# Mutations in a minibinder against carbonic anhydrase

The target was carbonic anhydrase from Candidatus Melainabacteria.

Target sequence: MTMNIPPPLRGDEKYRDLLIHIESIPDVPVQWKGTPIESFIMAQNFGWPIQGSGKVELLISTCIEFRYALPIPRMYAYVIRRASGRVLGSEFSVGYTMAQGVKYLALIGHNDCGMAKALTNAPRVVAALVEQGWDADLAQQYVENQLKRHAINDELDALREEFIRLKRVFRKLLIAPLFVCLHDSKLYVPAWYDSLNTELDAEEPNAPRDLIENLL

Starting binder sequence: DRFFFYRDFRLTPEVMNYLVSSIEYYKEEGNRRQFRYFKQFYYYLYRRYGRDPRYRSKFEYLRKYVR

Modelled complex:
């Protein structure tokens, strides 16, 4: 099993009608055309070069997954890599980059995510932390608390849930939910994006107070 | 003409299809900034692949847009 990273074809089949393949400019949501989101998709999907602008306006959030690469040029984007690709618990990093001029977030999920088995693997994580010298009860408590932020059931549903949450937390950030299929390492558009984004943009302009309080 | 390639690039049918649709779209929309950007990519690709028979007809088609 050592060098065989199997094609993720089985996982990709369940998403066949739930993802939009980007083959031409009409497949790109209109809000993303002419922005760093389009440029990033072109670079990832087609190897298209990115021109440096001298101003970083893009934040990329993705999983710690190693079976695909995001070869991000120097000076192009800020990057967050976290288990499951969720930003939950790292909102300060997003806010900090917005203060530096970020206006766009590429929120990236992928199929066959290891965090879909996080509950099964939790005892192994606890054991690894104890091996580092952590008190066993504290390691257990830490892992249990972190599963709220990283464990997922369905990869595409998890991306949808995080997209909704982030749209409400960061009302003016353009958030592009993108899905990587491991078999070709390309970015896909969730089929639910356009209608859901329109609905969320029509919501009250203030971030819900209780949502922000839950981050404290 | 400053293009930063961060992995091996080669022209594929997918790349050509995106170039064609992008030039058409931004020309028709009147987005001069984006049109100029994709026009630069056209010339970059034409210099390297203009004689490739797989792409010759699409380069010829695009020539009227990028003049």
């Amino acid at each position: 099993m050592t060098m065989n990273i199997p094609p993720p074809l089985r996982g990709d089949e369940k998403y066949r009608d739930l993802l939009i393949h980007i083959e031409s400019i009409p497949d790109v949501p209109v809000q993303w055309k002419g922005t760093p989101i389009e440029s990033f998709i072109m670079a990832q999907n087609f190897g298209w070069p990115i021109q440096g602008s001298g101003k970083v306006e893009l934040l990329i959030s993705t999983c710690i997954e190693f079976r695909y690469a995001l070869p991000i040029p120097r000076m192009y984007a800020y990057v967050i890599r976290r288990a499951s690709g969720r930003v939950l618990g790292s909102e300060f990093s997003v806010g900090y980059t917005m203060a530096q001029g970020v206006k766009y977030l590429a929120l990236i999920g992928h199929n066959d995510c290891g965090m879909a088995k996080a509950l099964t693997n939790a005892p192994r994580v606890v054991a690894a932390l104890v091996e580092q010298g952590w008190d066993a009860d504290l390691a257990q408590q830490y892992v249990e608390n972190q599963l709220k932020r990283h464990a997922i059931n369905d990869e595409l549903d998890a991306l949808r849930e995080e997209f909704i949450r982030l749209k409400r937390v960061f009302r003016k950030l353009l958030i592009a939910p993108l899905f990587v299929c491991l078999h070709d390492s390309k970015l896909y558009v969730p089929a639910w994006y356009d209608s859901l984004n329109t609905e969320l943009d029509a919501e009250e302009p203030n971030a819900p107070r209780d949502l922000i309080e839950n981050l404290l | 003409d400053r293009f930063f390639f961060y992995r091996d690039f080669r022209l594929t049918p997918e790349v050509m299809n995106y170039l064609v649709s992008s030039i058409e779209y931004y020309k028709e929309e009147g987005n001069r900034r984006q049109f100029r950007y994709f026009k630069q990519f056209y010339y970059y690709l034409y210099r390297r692949y203009g004689r490739d028979p797989r792409y010759r007809s699409k380069f010829e088609y695009l020539r009227k847009y990028v003049r």

All structures described here, and every gain, loss or lack of change in binding, were computed rather than measured.

1. Y6F/Y37W was predicted to strengthen binding relative to the starting design. In the binder's N-terminal loop, Tyr6 had rested against target Pro71 and Pro73. Phe6, which lacks the hydroxyl, kept both contacts and added target Ala43 and Ile50. In helix 2, binder Trp37 gave up the tyrosine's hydrogen bond to the backbone of target Pro49 and lay against target Trp48, Pro49 and, as before, Gln51. Binder Arg7 also picked up a contact with target Gly47. Both new rings plausibly suited these largely nonpolar surfaces, but their effects could not be separated. This variant became the template, the design on which further mutations were made.

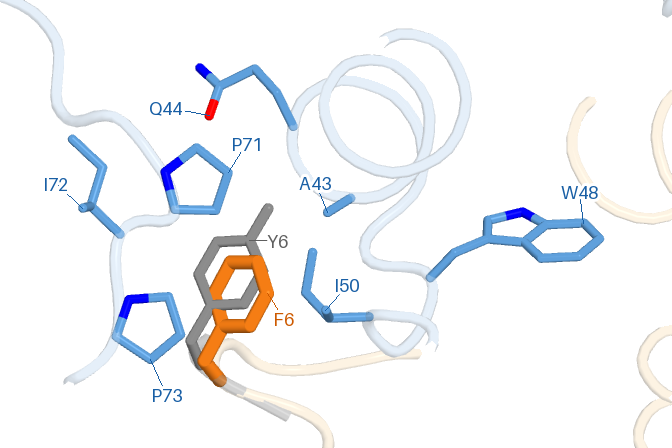
Y6F, with the old side chain in gray, the new one in orange and target residues in blue, including Ala43, Ile50, Pro71 and Pro73. Each close-up shows one of several predicted models, with close polar atoms joined by dashes; the discussion ignores those that don't recur across predictions.

2. Y18I/Y25I, both in helix 1, was predicted to weaken binding greatly. Binder Tyr18 had touched target Ser24, Ile25, Val28, Met42, Phe46 and Trp48 while hydrogen bonding to target Glu38, and binder Tyr25 had lain against target Ile25 and Lys33. The variant could not be placed reliably on the target, so its contacts were unknown. Isoleucine has neither the reach, the flat face nor the hydroxyl of tyrosine, and either replacement could have been responsible. The template was kept.

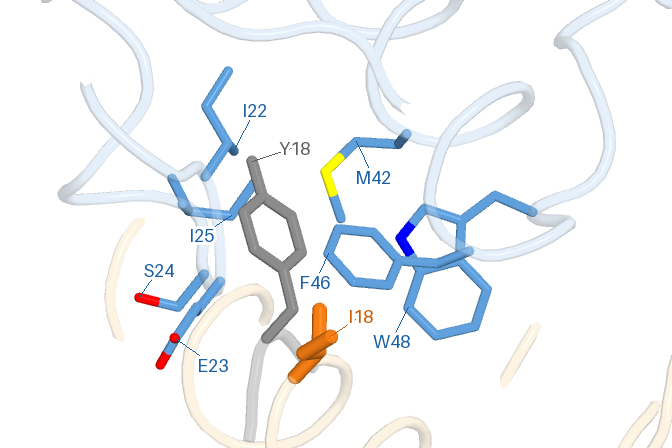
Y18I, shown with target residues including Ser24, Ile25, Met42, Phe46 and Trp48.

3. With F9Y, predicted binding weakened sharply. Phe9, in the binder's loop, had sat against target Gly47, and the tyrosine variant yielded no trustworthy model of the complex. The only chemical difference was a hydroxyl, which suggested that a polar tip was hard to accommodate so close to the target's backbone. The mutation was dropped.

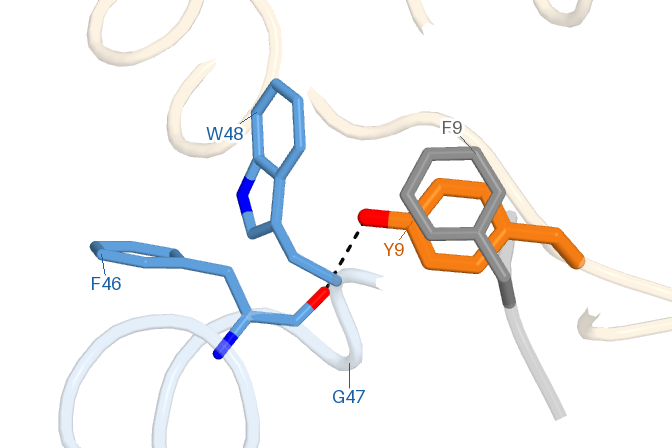
F9Y beside target Phe46, Gly47 and Trp48.

4. The pair F6W/S21H was predicted to weaken binding by a wide margin. Binder Phe6 had fitted among target Ala43, Ile50, Pro71 and Pro73. Binder Ser21, in helix 1, had touched target Ser24 and Ile25 and hydrogen bonded to the latter's backbone. How the variant would sit on the target was uncertain. Both new side chains were larger, so crowding at either site was plausible, as was loss of the serine's hydrogen bond. Neither mutation was retained.

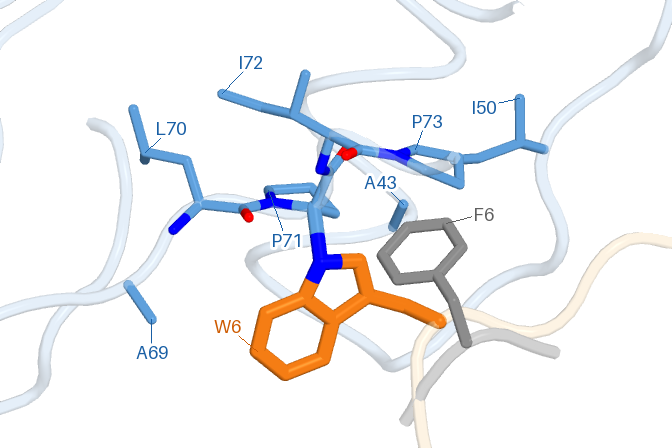
F6W among target Ala43, Ile50 and the stretch from Ala69 to Pro73.

5. Y25R weakened predicted binding severely and was not adopted. The ring of binder Tyr25 had covered target Ile25 and Lys33, whereas the arginine variant had no dependable bound arrangement. A flexible, positively charged side chain was probably a poor substitute next to an isoleucine and a lysine. Variant 2, which had also removed this tyrosine, was consistent with a need for the ring here.

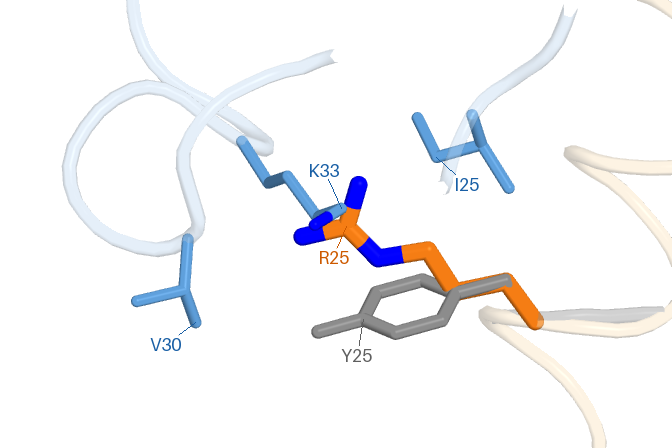
Y25R, with the variant overlaid on the template's pose, near target Ile25, Val30 and Lys33.

6. F9Y/S22A was predicted to weaken binding. This time binder Tyr9 could be modelled, hydrogen bonding to the backbone of target Phe46 and touching target Gly47 and Pro49. In helix 1, binder Ser22 had only grazed target Ile25 and Glu38, and Ala22 grazed Ile25 alone. The loop's other contacts shifted: binder Phe3 lost target Pro49, binder Phe6 exchanged target Pro71 for Pro49, and binder Arg7 lost target Gly47. Binder Trp37 meanwhile gained target Met42. The new hydrogen bond may have come at the cost of the loop's fit, although the contacts did not explain why the penalty was milder than for F9Y alone. The template stayed the same.

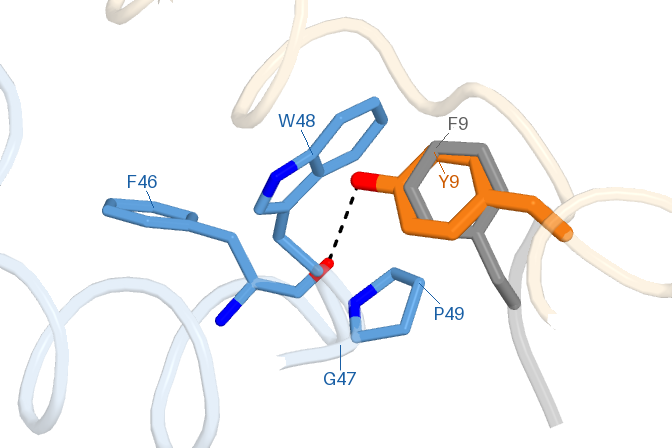
F9Y with target Phe46, Gly47, Trp48 and Pro49.

7. For Y43D, in helix 2, the prediction was weaker binding, and the mutation was set aside. Neither tyrosine nor aspartate made lasting contact with the target, and the one contact lost was between binder Arg7 and target Gly47. That did little to explain the result. Aspartate is a poor helix former, so an indirect effect through the binder's own fold was possible.

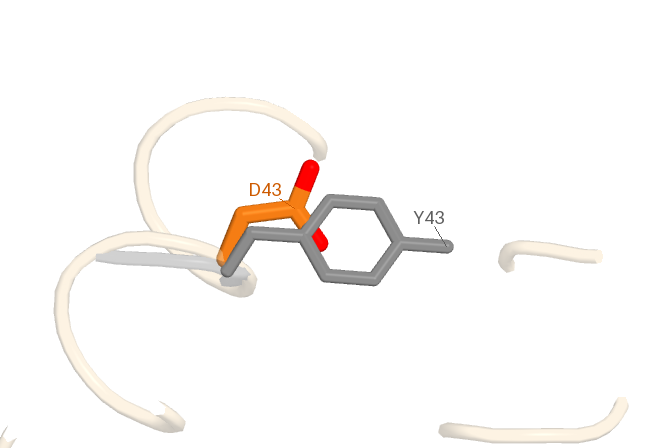
Y43D on the binder, with no target residue close enough to be drawn.

8. F38V, also in helix 2, was predicted to strengthen binding. Binder Phe38 had leaned on target Trp48, while the smaller valine made no consistent contact. The contact of binder Arg7 with target Gly47 disappeared too, as did a salt bridge from binder Glu14 to target Lys186. Since contacts were only lost, they gave no direct reason for the gain. Removing a bulky ring may have let neighbouring binder side chains settle better around target Trp48. This variant became the template.

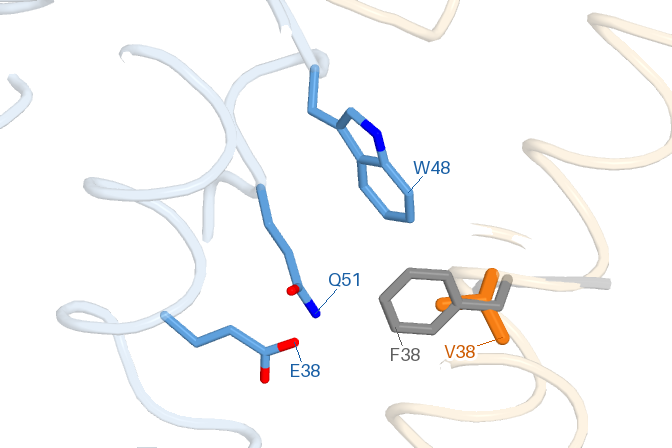
F38V near target Glu38, Trp48 and Gln51.

9. V15A strengthened predicted binding further and was carried into the template. In helix 1, binder Val15 and its alanine replacement both touched target Phe46, so the contacts did not account for the difference. Alanine favors a helix more than the branched valine does, and its small size may also have allowed a closer approach to the target's ring.

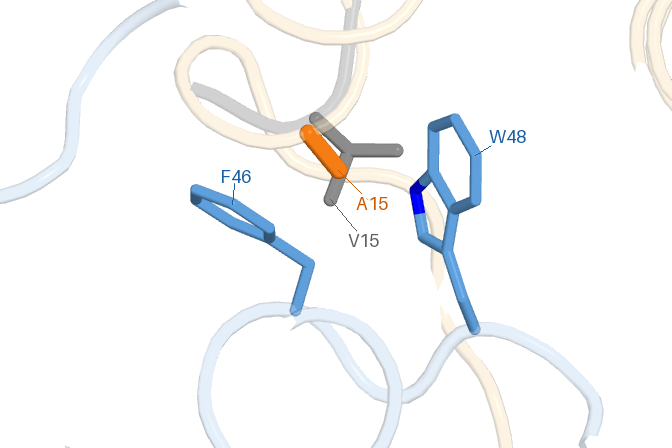
V15A next to target Phe46 and Trp48.

10. R33K left predicted binding essentially unchanged. Binder Arg33, in helix 2, had only brushed target Gln51, Gly52 and Ser53, and lysine kept the positive charge without holding any contact. Those glancing interactions apparently contributed little. The template retained arginine.

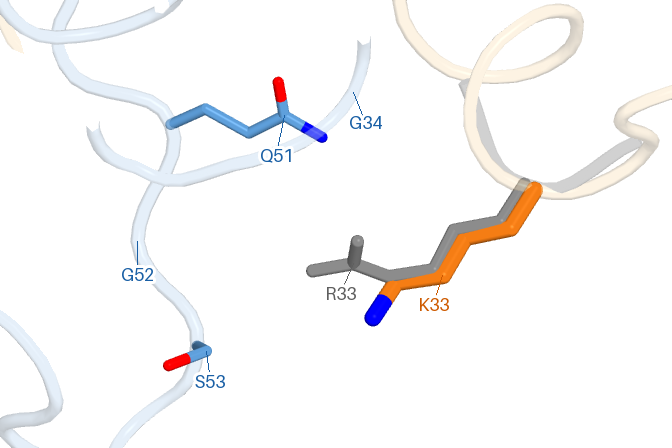
R33K with target Gly34, Gln51, Gly52 and Ser53.

11. A large weakening of binding was predicted for F5Q. Phe5, in the binder's loop, had rested on target Pro49, and glutamine found no stable partner. Binder Phe3 also lost its contact with that proline, while binder Phe9 gained one with target Trp48. Aromatic rings pair well with proline, and the polar, flexible glutamine probably removed an anchor that helped to position the loop. The mutation was discarded.

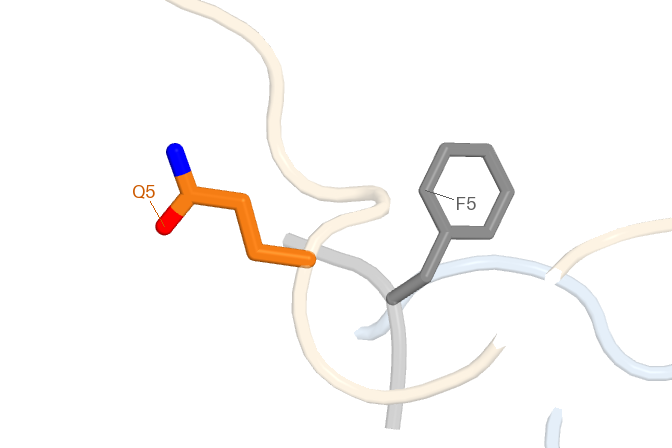
F5Q, with the previous binder overlaid on the new pose and no target residue near enough to be drawn.

12. R33S was predicted to have about no effect on binding and was not taken forward. Serine lost the marginal contacts of binder Arg33 with target Gln51, Gly52 and Ser53. Together with R33K, this suggested that the position depended on neither a long side chain nor a positive charge.

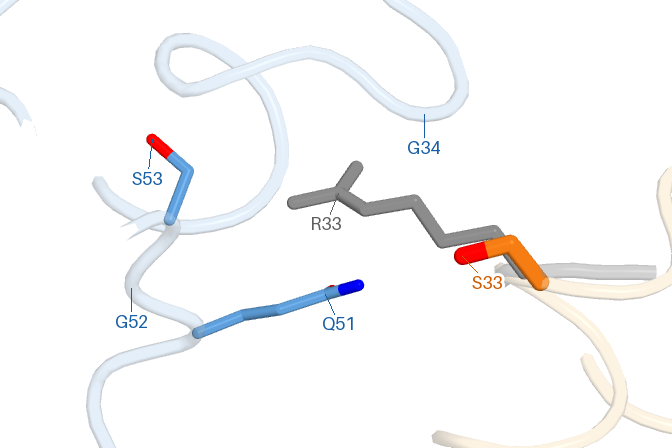
R33S alongside target Gly34, Gln51, Gly52 and Ser53.

13. E29A/V38F was predicted to weaken binding substantially. Binder position 29, in helix 1, had no regular contact with the target as either glutamate or alanine. Binder Val38 had scarcely reached target Trp48, whereas the restored phenylalanine pressed against target Met42 and Trp48. However, binder Phe4 lost its backbone hydrogen bond with target Ile50, and binder Phe6 lost a contact with target Ile72. In line with variant 8, bulk at position 38 seemed to compromise the fit elsewhere, though E29A could have contributed to so large a drop. The template kept Glu29 and Val38.

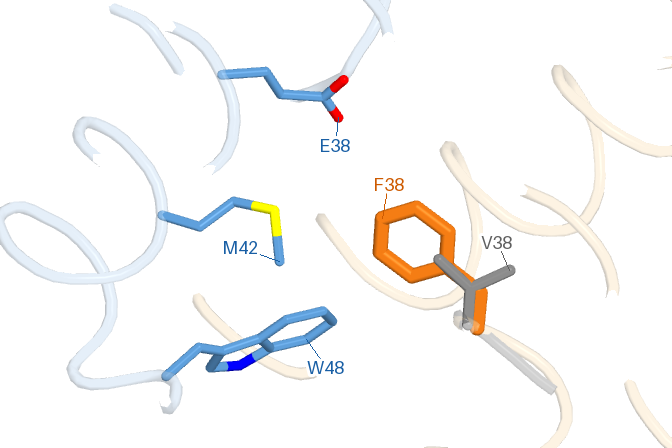
V38F facing target Glu38, Met42 and Trp48.

14. Predicted binding stayed much the same with E28K. This position in the binder's helix 1 made no persistent target contact before or after, which probably explained why reversing its charge was tolerated. The template was left as it was.

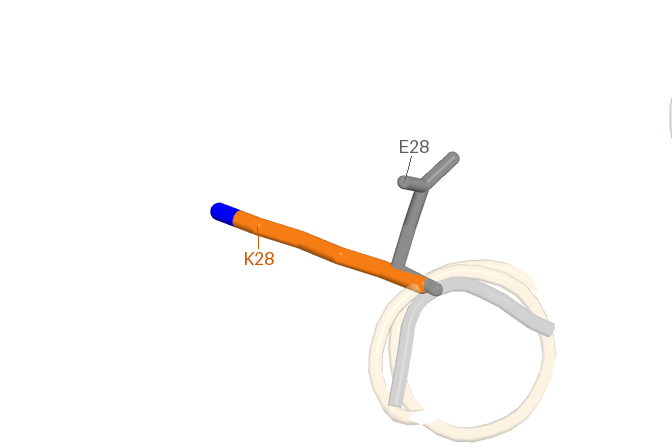
E28K on the binder, with no target residue within drawing distance.

15. Y65F, in helix 3, was predicted to be neutral for binding and was not kept. Neither ring engaged the target steadily, so the hydroxyl appeared dispensable. Binder Phe6 lost its contact with target Ile72 at no evident cost, suggesting that this loss alone had not caused the drop in variant 13.

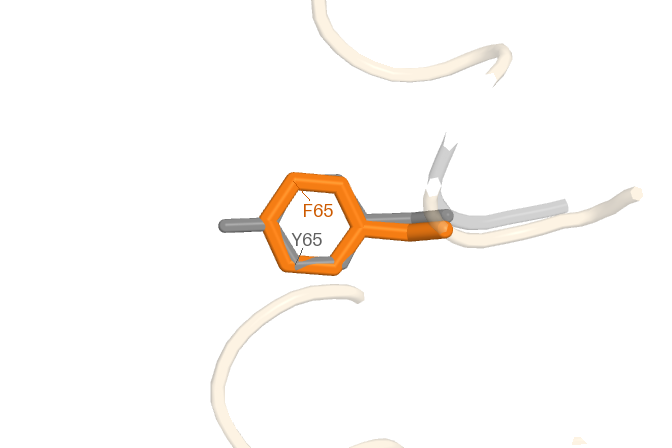
Y65F on the binder, where no target residue lay close enough to be shown.

The best design overall was variant 9, which carried Y6F/V15A/Y37W/F38V. It was predicted to bind far more strongly than the starting design, and its interface was modelled with confidence.

Final binder sequence: DRFFFFRDFRLTPEAMNYLVSSIEYYKEEGNRRQFRWVKQFYYYLYRRYGRDPRYRSKFEYLRKYVR

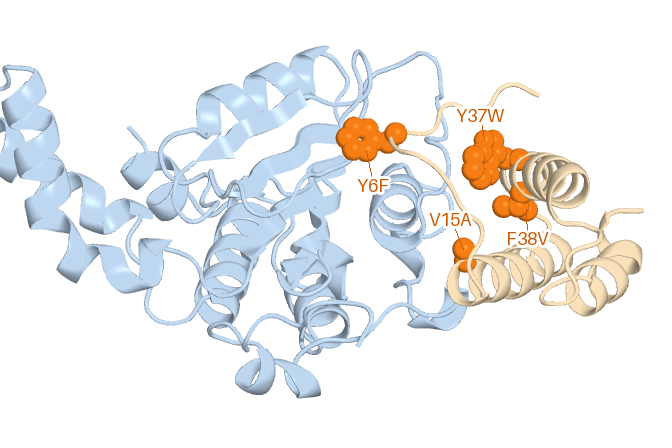
The whole final complex, with the target in pale blue, the binder in pale orange and the side chains that differ from the start as orange spheres.

The predictions favored a binder that presented aromatic rings to the target's prolines and other nonpolar residues. In the binder's loop, this meant Phe3 and Phe5 on target Pro49, Phe6 along target Leu70 to Pro73, and Phe9 on target Gly47, with a backbone hydrogen bond from binder Phe4 to target Ile50. In helix 1, binder Tyr18, Tyr25 and Tyr26 gathered around target Ile25. Tyr18 and Tyr26 also hydrogen bonded to target Glu38, and the small binder Ser21 to the backbone of target Ile25. Binder Leu19, Trp37 and Phe41 covered target Trp48. Several of these positions were never varied alone, so their roles were largely inferred from the modelled contacts.

Beside these rings, the predictions favored small side chains, with alanine at binder position 15 and valine at 38. They disfavored replacing binder Phe5 with glutamine or Tyr25 with arginine, adding a hydroxyl to Phe9, and placing aspartate at position 43, even though it lay off the interface. The paired mutations Y18I/Y25I and F6W/S21H were also disfavored. Binder positions 28, 33 and 65 tolerated the substitutions tried but offered no predicted gain.